Client: What is the target, and where does the binder sit?

Consultant: It is a DNA-binding protein. The site is mostly helical, with some loop, and mixes nonpolar side chains with charged ones, especially lysines. All structures and shifts in binding here are computed, not measured.

Client: The target sequence is: MEIPEFSEIKQELSELKTMIAADKSSKDFDDLFPSLWYNDEECWKKKGGMAFSTYRSNRYYQCKGGIPDAKVGGRKVWSRDSVMEWVKLSDSELPEYHKKYKTGAKQR

The starting design, a 74-residue minibinder, is: SEFSIARIFADGKIYYFVKDLETGERYLIVADKDTEDGTYKFRLPDNPDKEVTVRASDLNDENLQKVVRELLSN

Computed backbone of the complex, before any changes:
């Protein structure tokens, strides 16, 4: 039996399903971040896994090494884009991430 | 490691952002903790019929890699 068109159609359908799943995952991720700005406590709640006091005292684990994108009423805030980039990082990716924002953030 | 996996807390749920380091494909996984039996149940949001269960005491970086591999397999 020779049905090369059927085999190609099944492959194309599989590729479309993969593309649709990836697109849906991206939209589902974006929906987790409804605010335009996040303060330090809100950032901490996204990561979890440590007490807030530990988080506040350890800039290595903070978004952009603790360097805010802006201040509102004297309080540090991070943009939605900065938070979304940061939460996607595994622990093994943090060293390279911090190089992008200069090592000075690790000192404070 | 086959995947980059980052845990995210949102909306009272646990999510894992997953990147396949070979293909660059990205996935979001939902994890539900069952406090009665001490397990986590992992699933892709768009495939509710496939679920991987792991005891909370067994969850570590290595086993999380295996969970992702199983969820993404046919």
């Amino acid at each position: 039996m020779e049905i090369p068109e059927f085999s190609e159609i099944k492959q194309e359908l599989s590729e479309l399903k993969t593309m649709i799943a990836a697109d849906k995952s991206s939209k589902d991720f974006d929906d987790l971040f409804p605010s335009l700005w996040y303060n330090d406590e809100e950032c901490w709640k996204k990561k979890g896994g440590m007490a807030f006091s530990t988080y506040r005292s350890n800039r290595y684990y903070q978004c952009k090494g603790g360097i805010p994108d802006a201040k509102v009423g004297g309080r540090k805030v991070w943009s939605r884009d900065s938070v979304m980039e940061w939460v996607k990082l595994s622990d093994s990716e943090l060293p390279e991430y911090h190089k992008k924002y200069k090592t000075g953030a690790k000192q404070r | 490691s086959e995947f980059s996996i980052a845990r995210i807390f949102a909306d009272g749920k646990i999510y894992y952002f997953v990147k396949d380091l070979e293909t660059g494909e990205r996935y979001l996984i939902v994890a539900d903790k069952d406090t009665e039996d001490g397990t986590y149940k992992f699933r892709l949001p768009d495939n509710p019929d496939k679920e991987v269960t792991v005891r909370a005491s067994d969850l570590n970086d290595e086993n999380l890699q295996k969970v992702v591999r199983e969820l993404l397999s046919n």

The first trial changes the binder with p.Phe9Met and p.Lys19Arg. What happens?

Consultant: Predicted affinity rises, and both changes carry forward. Met9, in the first strand, keeps the backbone hydrogen bond to target Lys46 and packs less broadly than phenylalanine. Arg19, in the second strand, preserves the salt bridge to target Glu93. These contacts don't explain the gain.

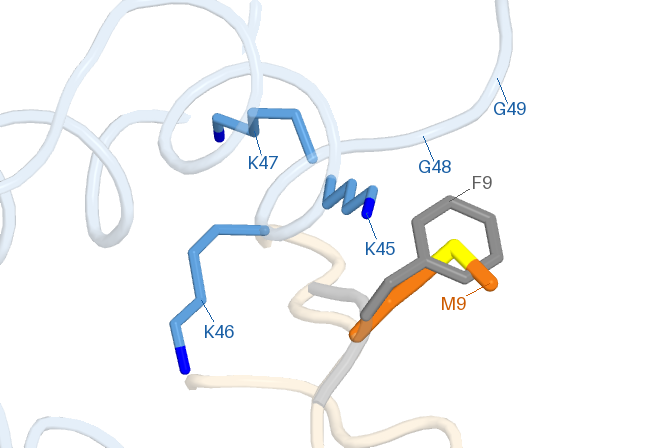
The p.Phe9Met change beside target Lys45 to Gly49, with the old side chain gray, the new one orange and target residues blue. Dashes in these pictures mark polar contacts in a single prediction; a bond that most other predictions lack is treated as absent in the text.

Client: What about p.Arg7Lys, p.Ala10Ser and p.Phe17Leu?

Consultant: The modelled interaction gets much weaker. Polar Ser10 only grazes target Leu32, where alanine packs. Lys7 brushes less of the target than arginine, while Leu17 still meets target Phe29 and Lys88. Lost nonpolar contact may contribute, but no change is isolated.

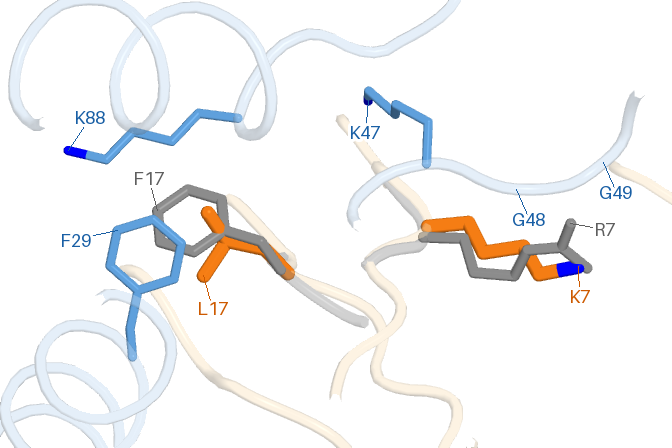
The p.Arg7Lys and p.Phe17Leu changes with target Phe29, Lys47 to Gly49 and Lys88.

Client: And p.Arg26Pro, in the third strand?

Consultant: It is predicted to stabilize the complex and joins the running best. Arg26 sits near the positive charge of target Lys88, whereas proline is neutral and just brushes target Ser25. Relief of repulsion is the likely reason.

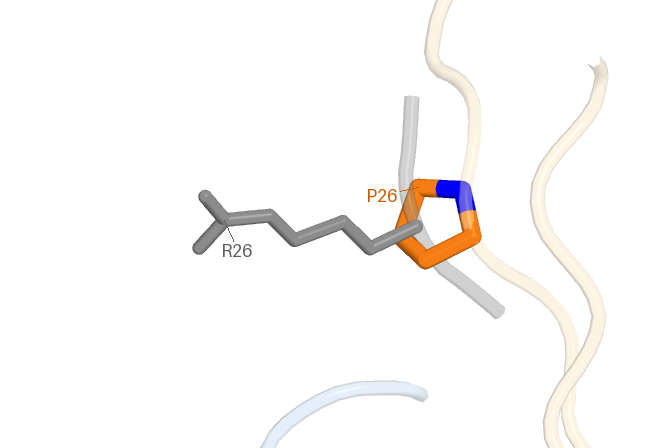
The p.Arg26Pro change, with no target residue close enough to draw.

Client: How does p.Ala6Gln fare?

Consultant: Predicted affinity falls sharply. Ala6 rests against target Lys88 and Leu89. Glutamine also reaches target Ser90, but binder Ser4 and Arg19 lose their bonds to target Glu93. The longer side chain probably pushes the partners out of alignment.

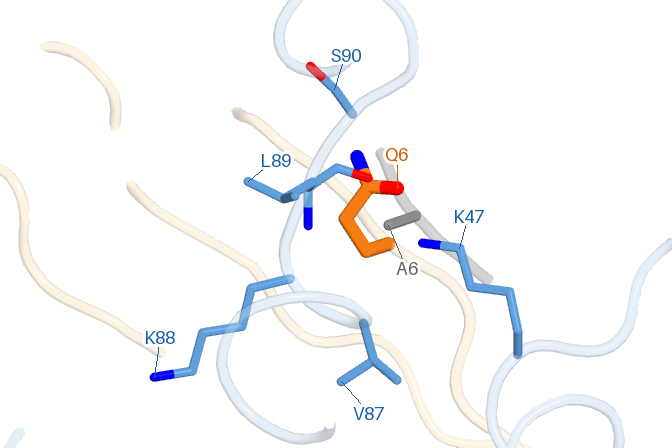
The p.Ala6Gln change with target Lys47 and Val87 to Ser90.

Client: Take p.Tyr15Gln, p.Arg19Lys and p.Asp46Glu together.

Consultant: They are predicted to destabilize the complex. Lys19 keeps the salt bridge, and Glu46 adds target Ala21 to its contact with Lys24. However, Gln15 lacks tyrosine's packing against target Leu32, and binder Leu28 loses that contact too. Uncovering this nonpolar residue may be the cost.

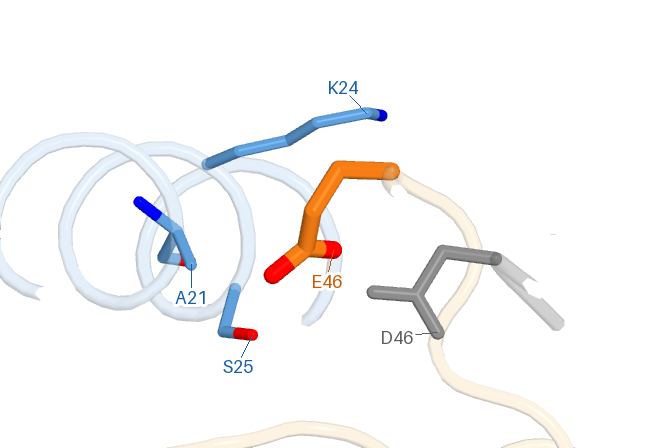
The p.Asp46Glu change with target Ala21, Lys24 and Ser25.

Client: What comes of p.Ala6Glu, p.Ala10Leu and p.Leu28Phe?

Consultant: The modelled interaction gets far weaker, with no reliable binding arrangement from which to read new contacts. Each change enlarges a side chain already packed against the target, so crowding is plausible.

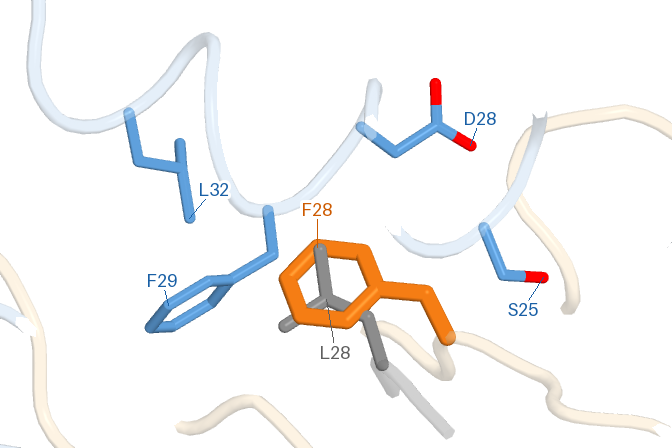
The p.Leu28Phe change with target Ser25, Asp28, Phe29 and Leu32.

Client: Next, p.Phe17Tyr and p.Asp46Ser?

Consultant: Predicted affinity rises, and both are kept. Tyr17 retains the ring's packing on target Phe29 and Lys88. Loop residue 46 shifts from target Lys24 to Ala21 and sheds a negative charge, perhaps helpful near target Asp28. Either change could be responsible.

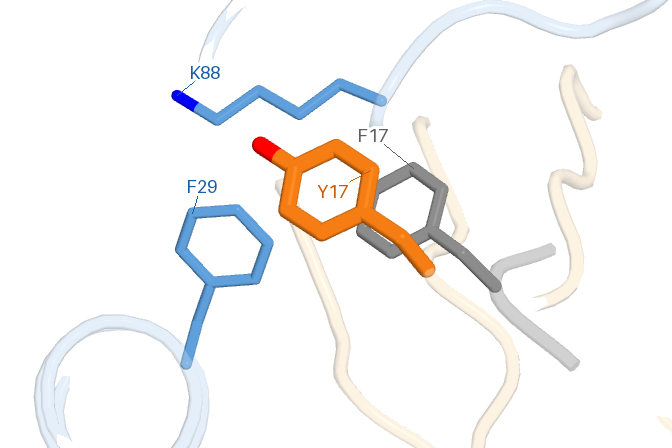
The p.Phe17Tyr change with target Phe29 and Lys88.

Client: Suppose p.Ala6Gln comes with p.Tyr27Leu.

Consultant: The modelled interaction gets weaker. Leu27 touches target Ala21, as tyrosine does. Gln6 again reaches target Ser90 while binder Ser4 loses its hydrogen bond to target Glu93, and binder Leu28 slips off target Phe29. The repetition points toward glutamine.

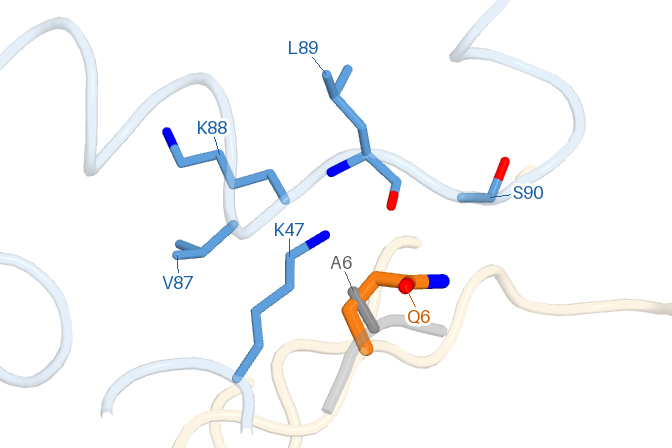
The p.Ala6Gln change with target Lys47 and Val87 to Ser90.

Client: How about p.Ile5His with p.Tyr27Phe?

Consultant: This pair is predicted to destabilize the complex. Phe27 spreads from target Ala21 onto Thr18 and Ala22, but His5 lacks isoleucine's faint contact with target Ser90. Its neighbours suffer too: Ser4 loses target Glu93, and Ala6 loses target Leu89. Disturbance of the first strand may outweigh the added packing.

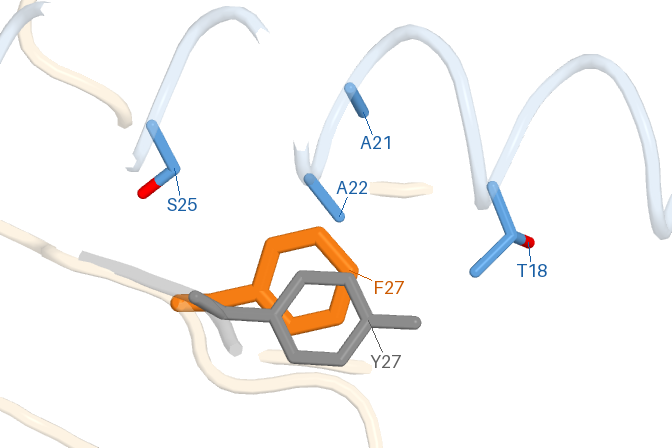
The p.Tyr27Phe change with target Thr18, Ala21, Ala22 and Ser25.

Client: And p.Glu25Leu with p.Ser46Lys?

Consultant: Predicted affinity holds about level, so the running best stands. Leu25 packs against target Ala22, which glutamate only skims. Lys46 gives up serine's contact with target Ala21 and brushes the similarly charged target Lys24. A gain and a loss may cancel.

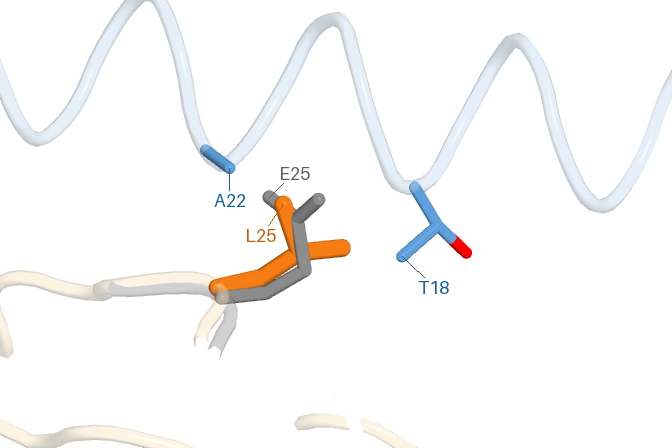
The p.Glu25Leu change with target Thr18 and Ala22.

Client: What does p.Leu28Ala do?

Consultant: Predicted affinity falls steeply. Binder Leu28 lies across target Ser25, Asp28, Phe29 and Leu32, and its backbone hydrogen-bonds to Ser25. Alanine keeps only a glancing touch on Ser25, and binder Tyr27 and Ser46 lose target Ala21. Leucine's bulk apparently anchors this region.

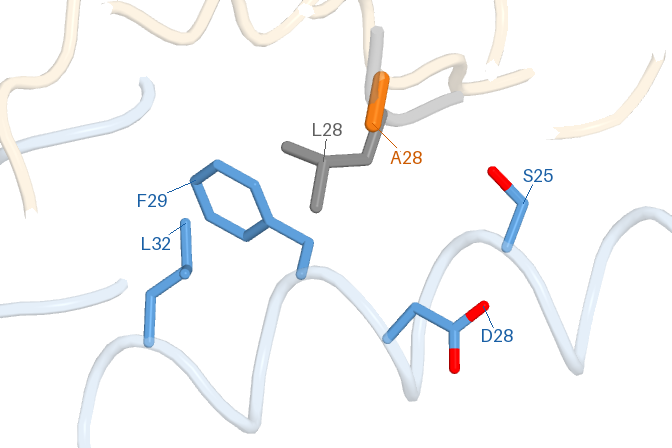
The p.Leu28Ala change with target Ser25, Asp28, Phe29 and Leu32.

Client: What about p.Pro26Ser?

Consultant: The modelled interaction stays much the same, and proline remains. Both residues merely skim target Ala22 and Ser25, although binder Tyr27 now gains some packing. This suggests that the earlier benefit comes from removing arginine rather than from proline's rigidity.

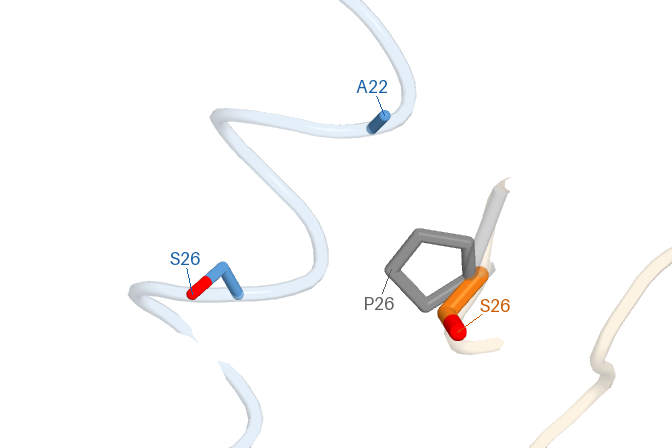
The p.Pro26Ser change with target Ala22 and Ser26.

Client: Then p.Ala6Lys and p.Arg7Pro?

Consultant: They are predicted to destabilize the complex severely, leaving no trustworthy placement of the binder. Lysine brings bulk and positive charge where alanine meets target Lys88. Proline removes Arg7's hydrogen bond to the backbone of target Lys47 and may distort the strand. Either could be enough.

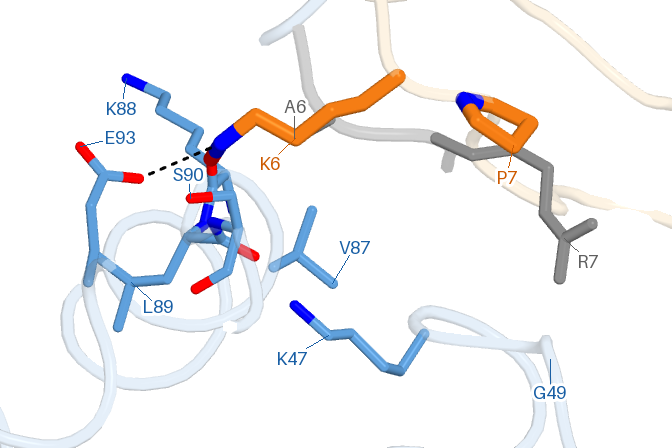
The p.Ala6Lys and p.Arg7Pro changes with target Lys47, Gly49, Val87 to Ser90 and Glu93.

Client: How do p.Glu25Leu, p.Tyr27Phe and p.Glu51Ser fare?

Consultant: The modelled interaction gets stronger, and all three enter the running best. Leu25 goes from glutamate's light touch to packing on target Met19 and Ala22, while Phe27 extends beyond target Ala21 to Thr18 and Ala22. Position 51 makes no lasting contact either way. Broader nonpolar coverage of this helix is a plausible cause, though no change is tested alone.

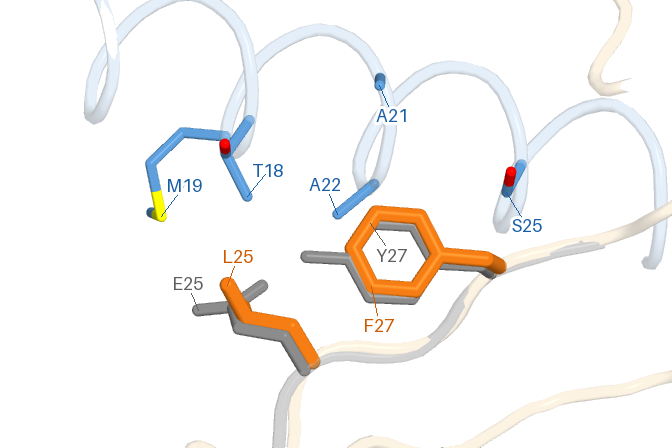
The p.Tyr27Phe and p.Glu25Leu changes with target Thr18, Met19, Ala21, Ala22 and Ser25.

Client: And p.Met9Ile?

Consultant: Predicted affinity is essentially unchanged, so methionine stays. Isoleucine loses the packing on target Lys47 but keeps the backbone hydrogen bond to target Lys46, which may matter more.

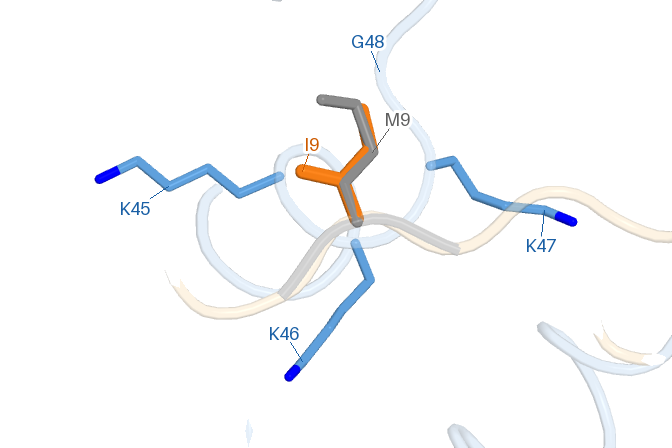
The p.Met9Ile change with target Lys45 to Gly48.

Client: What of p.Met9Phe?

Consultant: It is predicted to leave the complex about as stable, and is not adopted. The backbone bond persists and the ring adds packing on target Lys46 and Gly48, while binder Arg7 loses its bond to target Lys47. This reversal hints that the first trial's gain owes more to Arg19, though the surrounding design now differs.

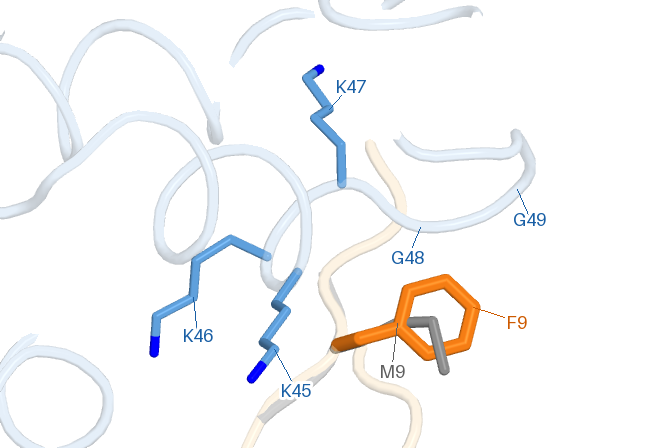
The p.Met9Phe change with target Lys45 to Gly49.

Client: Consider p.Arg19Gln, p.Leu25Pro and p.Leu28Glu.

Consultant: Predicted affinity falls a long way. Neutral Gln19 forfeits the salt bridge to target Glu93. Glu28 loses the backbone bond to target Ser25 and places a charge against target Phe29, which binder Tyr17 no longer contacts. Pro25 still packs on its helix, so the other changes are likelier causes.

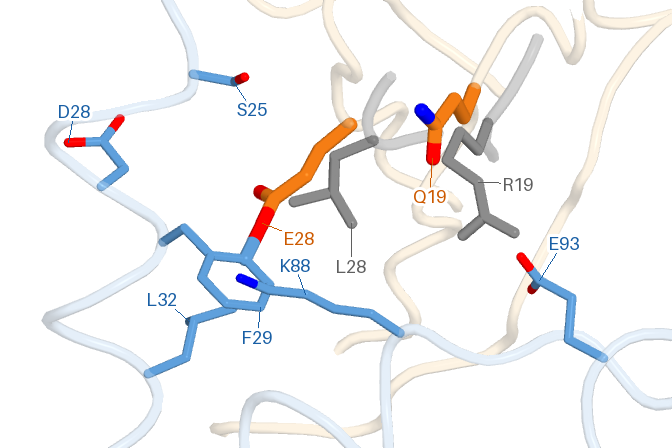
The p.Leu28Glu and p.Arg19Gln changes with target Ser25, Asp28, Phe29, Leu32, Lys88 and Glu93.

Client: What happens with p.Ala10Val and p.Leu28Asp?

Consultant: The modelled interaction gets much weaker. Val10 meets target Leu32, as alanine does. Binder Asp28 adds a hydrogen bond to target Ser25 but abandons leucine's packing on target Asp28 and Phe29. As with alanine and glutamate here, losing leucine's nonpolar bulk probably hurts, and the extra bond does not rescue the design.

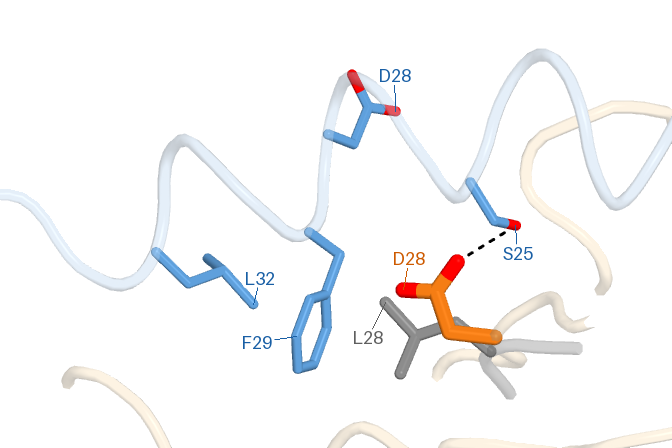
The p.Leu28Asp change with target Ser25, Asp28, Phe29 and Leu32.

Client: And p.Ile29Leu, p.Lys33His and p.Asp37Arg?

Consultant: Predicted affinity hardly moves, and none is kept. These positions make no persistent target contact before or after, which probably explains the tolerance, although binder Leu25 loses its packing on target Met19.

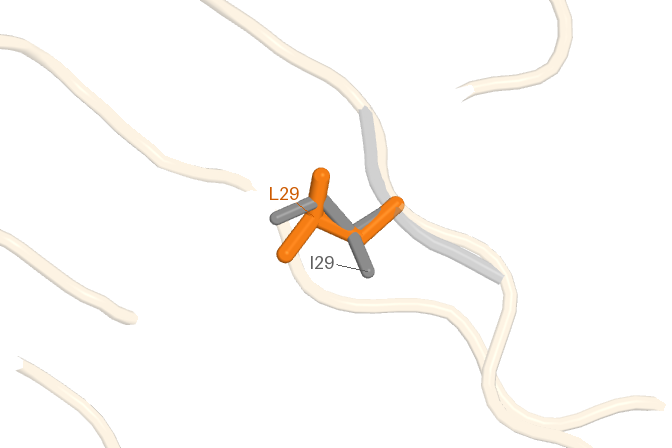
The p.Ile29Leu change, with no target residue near enough to draw.

Client: Which design is best overall?

Consultant: The one carrying p.Phe9Met, p.Phe17Tyr, p.Lys19Arg, p.Glu25Leu, p.Arg26Pro, p.Tyr27Phe, p.Asp46Ser and p.Glu51Ser. Its predicted affinity is far above the starting design's, and its interface is modelled with confidence.

Its sequence is: SEFSIARIMADGKIYYYVRDLETGLPFLIVADKDTEDGTYKFRLPSNPDKSVTVRASDLNDENLQKVVRELLSN

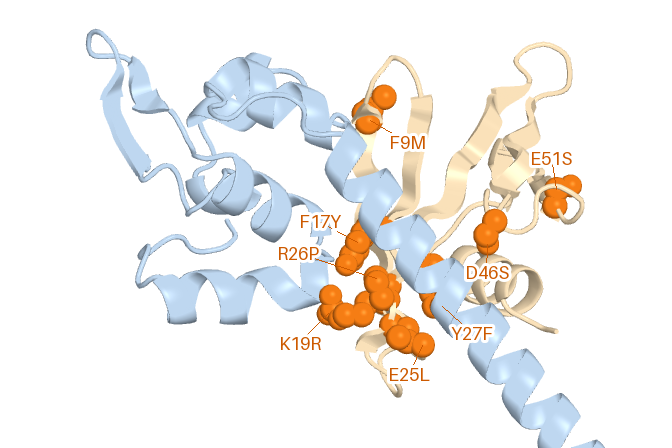
The whole final complex, with the target pale blue, the binder pale orange and side chains that differ from the start as orange spheres.

Client: So what does this target want from a binder?

Consultant: The predictions favor nonpolar cover for target Phe29 and Leu32, supplied by binder Leu28, Ile8, Ala10 and the rings at 15 and 17. Binder Leu25 and Phe27 extend that cover to the helix around target Ala22, with serine at 46 beside target Ala21.

They also favor a small residue at binder position 6, with Ser4 and a positive side chain at 19 holding target Glu93, and Arg7 bonding to the backbone of target Lys47. Binder position 9 accepts methionine, isoleucine or phenylalanine, each keeping the backbone bond to target Lys46.

On the binder, the predictions argue against bulk at 6, a positive charge at 26 near target Lys88, and a short or acidic replacement for Leu28.